Designing a small protein binder for BolA-like protein 1

A lone tyrosine marks this site on BolA-like protein 1 from Cyanidiaceae. It sits on a helix, a turn or two from a histidine and a pair of arginines, beside the edge of a β-sheet.

The target sequence: MRPSSALLGSVREQIEKKLRSALEPSVLEVIDDSHRHDGHFGKPRRGETHFRVVVVSSHFEGLPLRERHRRIYQILQQELDDAVHALQLETRTPAEATTVLPSK

The starting binder, an 85-residue miniprotein: QNNLIIKTFIFKLKKGKALIVDLIFNKKTKEQIFEIGIIENGIYSYLDKTMSVKEVFEYVKKITEKKKDLKKAVEEFEEAIKAEQ

The binder's first strand pairs with target L87 and L89, its sheet covers the helix bearing R66, H69, R70 and Y73, and its second helix reaches R36, H37 and H50. Mutations are always in the binder. All structures and binding effects here, however plausible, are predictions and not measurements.

The first design makes D69->R and E84->Q in the second helix. D69 hydrogen-bonds to target H37 and H50, while E84 has no lasting contact. The prediction for this pair suggests poorer binding than the start. No reliable placement of the binder emerges, but a long, positive arginine may be a poor substitute for a short acceptor between histidines.

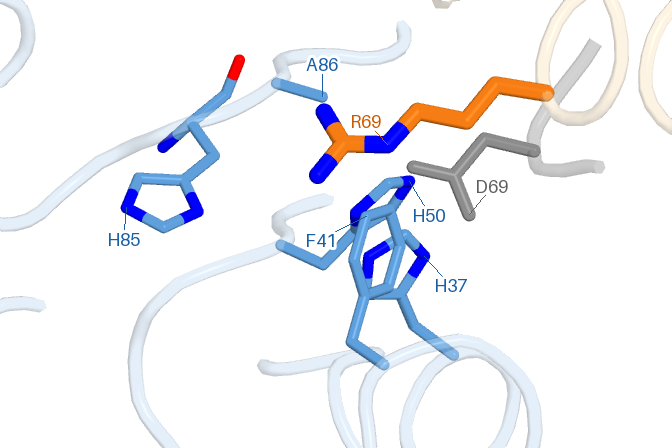
D69->R near target H37 and H50, with the old side chain gray, the new one orange and target residues blue, as in all close-ups. Dashes in these pictures mark polar contacts in a single prediction; the text counts only contacts that most of the models share.

Next come T8->D and F11->Y in the first strand. T8 hydrogen-bonds to target H69 and pairs with the L89 backbone, and F11 rests against A86. Predicted binding stays about level. D8 keeps the threonine's bonds and Y11 still meets A86, which may explain the indifference. The starting binder remains the best design so far.

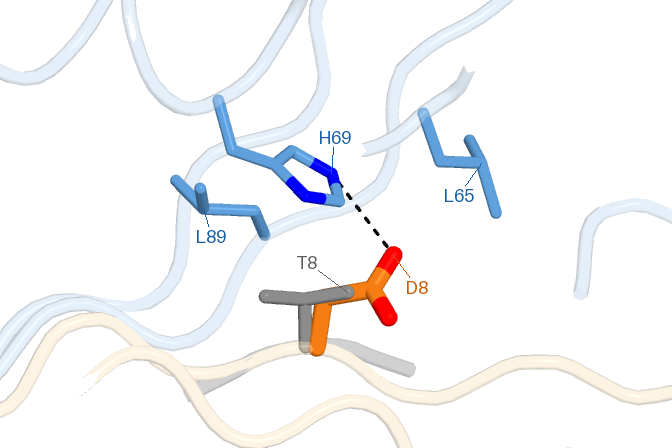
T8->D beside target L65, H69 and L89.

I6->H changes a first-strand residue touching target L65, and Y44->F a fourth-strand residue lying against R66 and R70. Were the binder to take on both, the expected result would be an improvement in binding. H6 keeps L65 and adds a hydrogen bond to the T91 backbone, while F44 shifts onto H69, R70 and Y73. Shedding the hydroxyl may let the ring settle among them, though either mutation could be responsible. Both are carried forward.

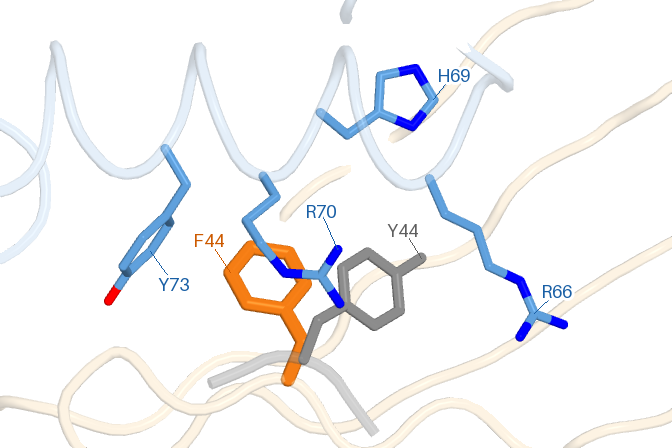
Y44->F with target R66, H69, R70 and Y73.

F9->N and I10->E alter the middle of the first strand, where F9 leans on target Q88 and I10 pairs with the L87 backbone. The calculation suggests far poorer binding than for the best design so far. It yields no trustworthy complex. Plausibly, the paired strand needs nonpolar cover, and a glutamate is costly to bury beside the target's leucines.

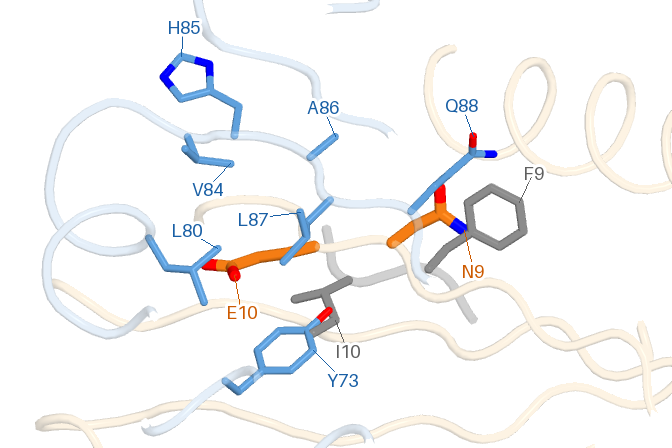
F9->N and I10->E near target Y73, L80, L87 and Q88.

The next design combines K12->R with I39->R. K12, in the first strand, hydrogen-bonds to the backbone of target L80 and D82, and I39, in the third, touches Y73. Modelled binding drops. R12 bonds to the D81 and D82 backbone and to H85, while R39 leaves Y73 for Q77 and a salt bridge with D81. The new polar contacts may not repay the lost nonpolar one.

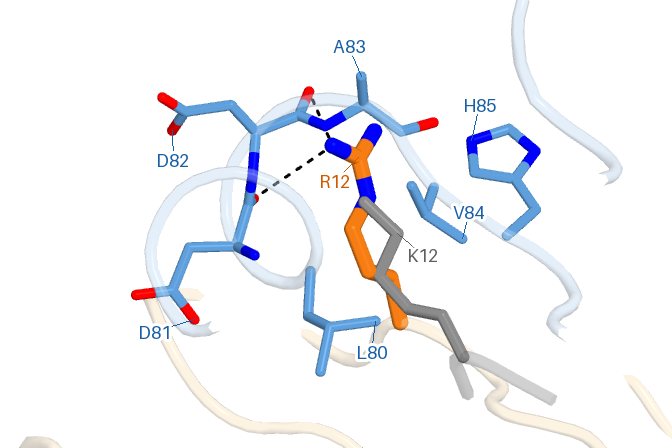
K12->R against target L80, D81, D82 and H85.

I39->L and Y46->L replace the binder residues resting on target Y73 and R66, respectively. With both, a loss of binding would be expected. The model cannot place the binder with confidence, so contacts offer no explanation, though leucine lacks both isoleucine's strand-favoring branch and tyrosine's flat face.

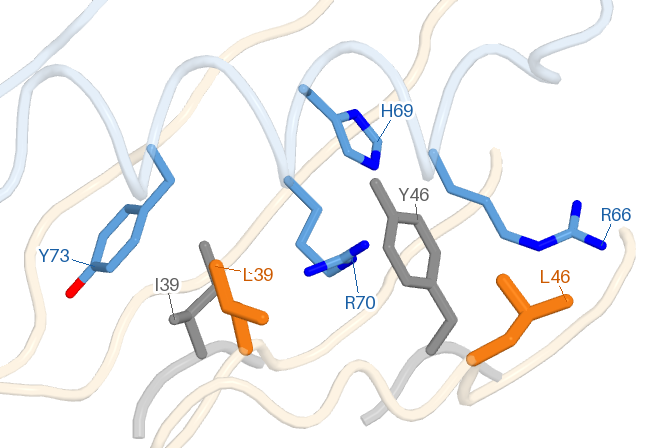
I39->L and Y46->L facing target R66, R70 and Y73.

T8->V removes the hydroxyl bonded to target H69, and G37->D adds a side chain at a third-strand position with no regular contact. The prediction suggests far better binding. V8 nestles against H69 and L89 with the backbone pairing intact, and D37 forms a salt bridge with R70. A nonpolar fit and a matched charge both look helpful, but their shares cannot be separated. This becomes the best design so far.

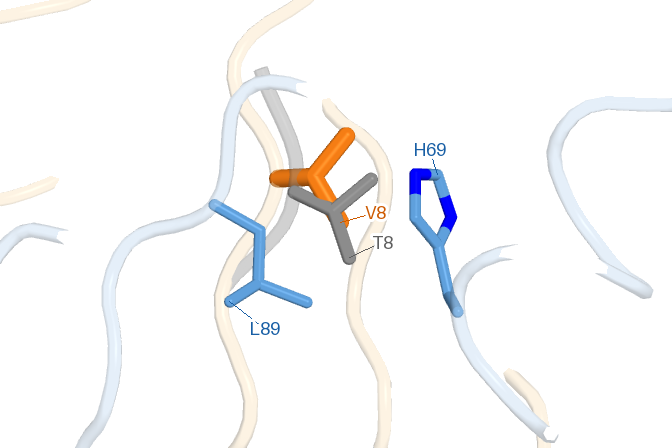
T8->V next to target H69 and L89.

K12->Y comes with K68->I. Binder K12 now bonds to the backbone of target L80, D82 and V84, while K68, in the second helix, only grazes D38, G39 and H40. Computed binding falls sharply. Y12 keeps the backbone pairing with H85 but makes none of those side-chain bonds, I68 makes no lasting contact, and binder D69 loses its bond to H50. A rigid ring probably cannot reach the carbonyls as lysine does.

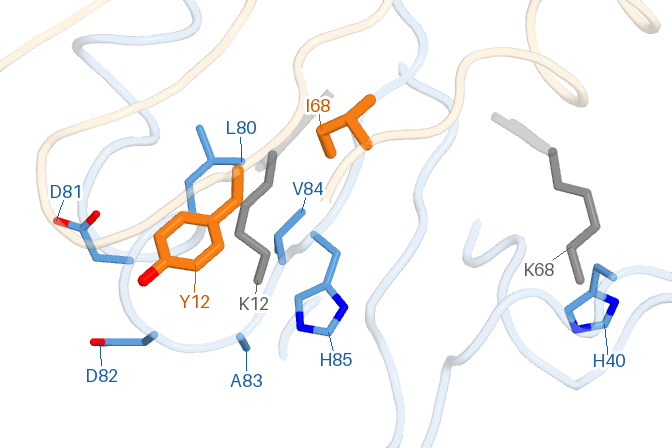
K12->Y and K68->I with target H40, L80, D82 and V84.

F44->Y restores a hydroxyl to the ring touching target R70, Y73 and Q74, and Y46->E replaces the ring on R66. Were the binder to adopt these, predicted binding would weaken. Y44 retains only R70, and E46 finds no stable partner. Tyrosine at 44 again misses Y73, which supports phenylalanine there without isolating its effect.

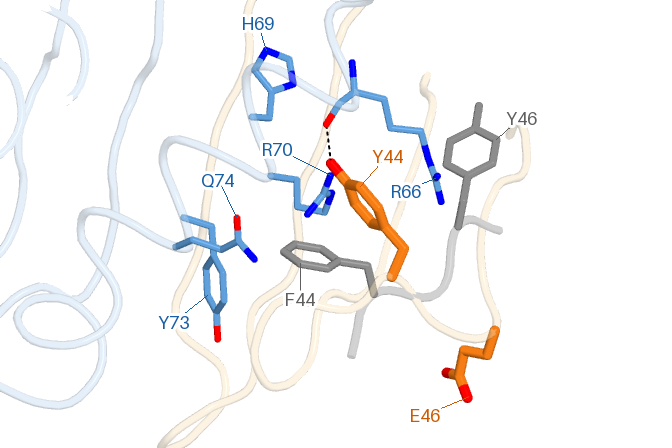
F44->Y and Y46->E opposite target R66, R70, Y73 and Q74.

K7->H changes a first-strand residue that only brushes target Q88, and E65->K a loop residue with no regular contact. Modelling the pair suggests better binding. H7 still just brushes Q88, and K65 gains no partner. Binder E76 loses an unfavorable approach to D33, but also a hydrogen bond to Q88, so the contacts do not clearly explain the gain. Both mutations join the best design so far.

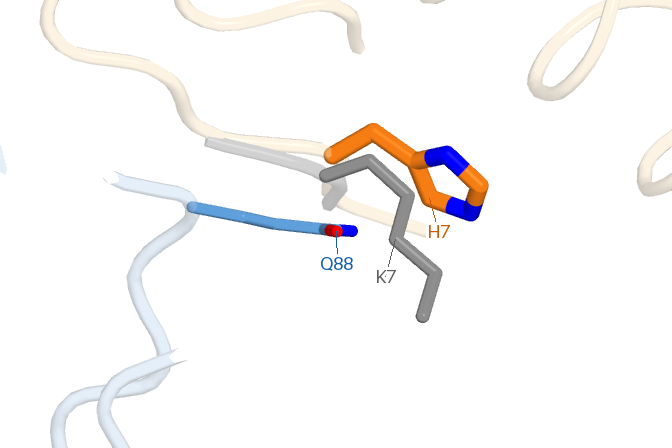
K7->H beside target Q88.

G16->K is tried with Y46->E. G16, in a loop, bonds through its backbone to target D81, and Y46 lies against R66. Predicted binding holds roughly steady, and neither mutation is kept. K16 preserves the backbone bond, while binder E46, E35 and D37 all form salt bridges with R66. Charge pairing may simply offset the loss of the ring.

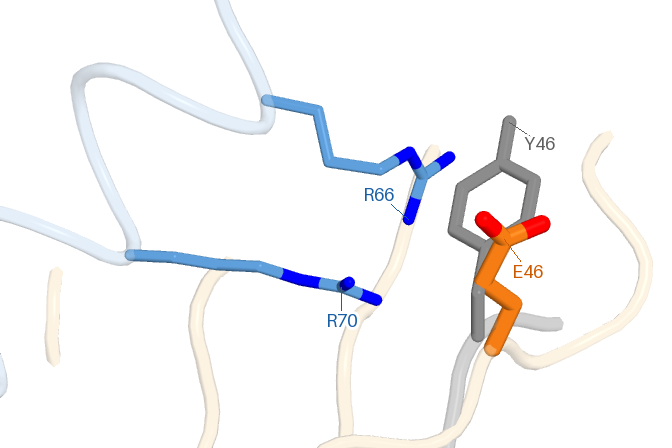
Y46->E with target R66 and R70.

K12->N, again with Y46->E, shortens the side chain that bonds to the backbone of target L80, D82 and V84, and removes the ring on R66. The expected result would be essentially no change in binding. Of those backbone partners N12 keeps only L80, while E46 bridges R66 and R70. Either asparagine is an adequate stand-in or the salt bridges make up for it.

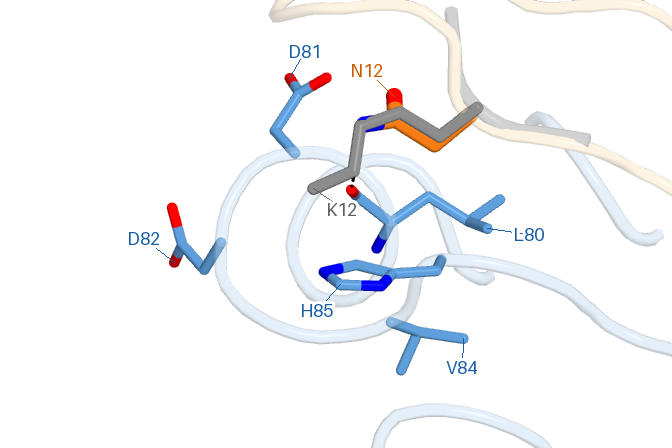
K12->N near target L80, D82, V84 and H85.

Another design pairs K12->N with D22->N, changing the same backbone-binding lysine and a second-strand aspartate that skims target L65. The prediction points to far poorer binding. N12 makes the same contacts as in the previous design, and N22 has no lasting ones. D22 may matter to the fold or to charge balance near the target's arginines, but Y46->E is also absent here, so the cause is unsettled.

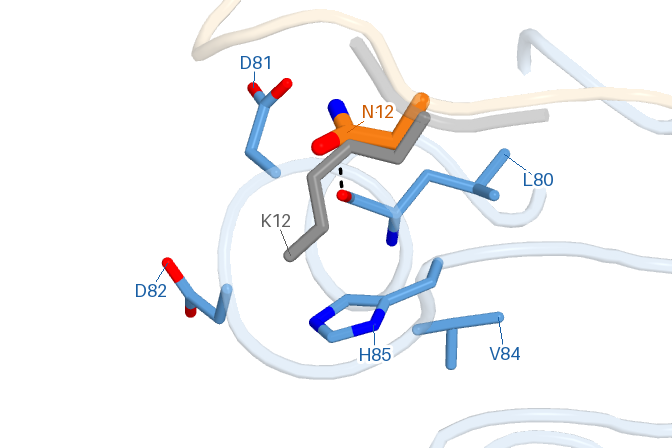
K12->N with target L80, D81, D82 and H85.

K14->D alters a first-strand residue at the fringe of target D81, and I20->K a second-strand residue resting on H69 and R70. Computed binding declines. D14 remains peripheral, and K20 hydrogen-bonds to H69 but leaves R70. Binder H6 and I10 also lose contacts with target leucines, suggesting that a lysine beneath this basic helix unsettles the nonpolar core.

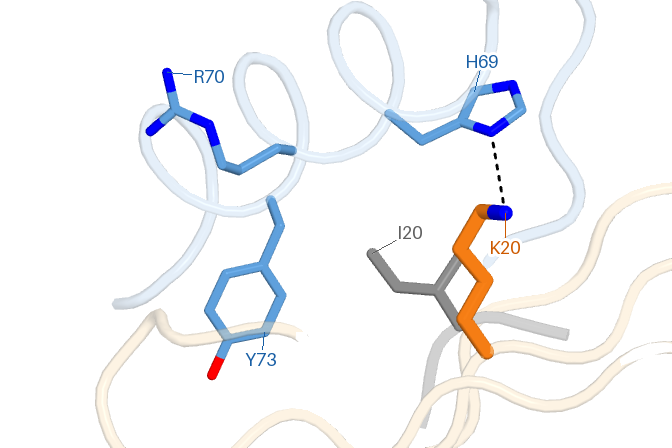
I20->K facing target H69, R70 and Y73.

H6->F replaces the residue touching target L65, and D37->E lengthens the acid paired with R70. Taking on both would, by prediction, bring a large loss of binding. F6 still meets L65, and E37 keeps the salt bridge while also touching R66. Binder I20 loses R70 and K12 loses V84, hinting at a shifted fit, but these small changes hardly explain so large a drop.

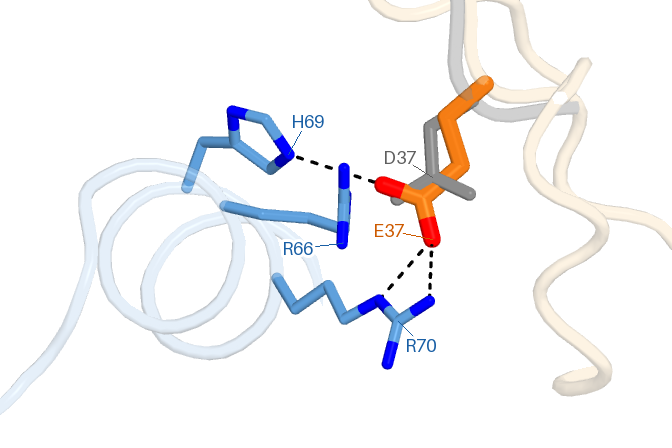
D37->E near target R66, H69 and R70.

K15->N changes the loop lysine lying against target D81, alongside Y46->E at the R66 contact. The model suggests far poorer binding. E46 bridges R66 and R70, but N15 lets go of the target, binder G16 loses its bond to D81, and K12 loses those to L80 and V84. Since Y46->E appears in two designs with level outcomes, K15->N is the likelier cause, perhaps by releasing the whole loop.

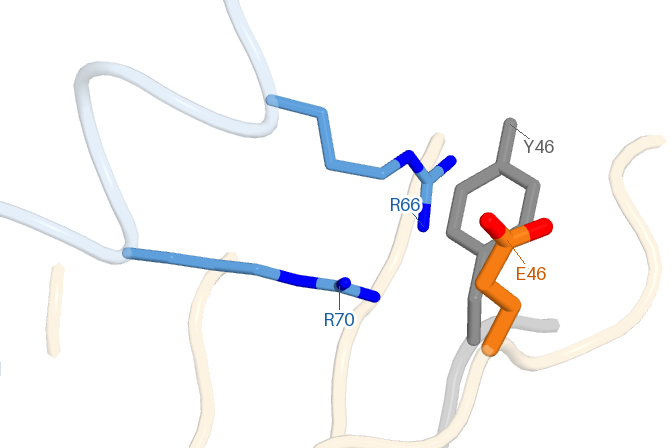
Y46->E facing target R66 and R70.

The best design overall carries I6->H, K7->H, T8->V, G37->D, Y44->F and E65->K. It is predicted to bind far better than the start, with a confidently modelled interface.

Its sequence: QNNLIHHVFIFKLKKGKALIVDLIFNKKTKEQIFEIDIIENGIFSYLDKTMSVKEVFEYVKKITKKKKDLKKAVEEFEEAIKAEQ

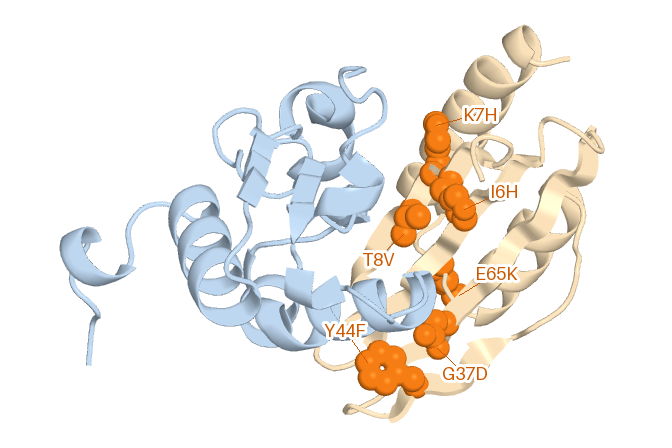
The whole final complex, with the target pale blue, the binder pale orange and the side chains that differ from the start as orange spheres.

The predictions favor a binder strand paired with target H85, L87 and L89, carrying valine at binder position 8, phenylalanine at 9 and isoleucine at 10. Over target H69, R70 and Y73 they favor nonpolar side chains: isoleucine at 20 and 39 and phenylalanine at 44. Polar residues suit the rim, with histidine at 6 by target L65, a short acid at 37 for R70, lysines at 12 and 15 for the L80 to V84 stretch, and aspartate at 69 for H50. Opposite R66, position 46 can take tyrosine or, in some combinations, glutamate.

The predictions argue against charges at binder positions 10, 20 and 39, bulkier residues at 12, and giving up K15, D22 or D69. Because every mutation is tested with a partner, these preferences are inferences, and an added salt bridge alone is no sign of better predicted binding.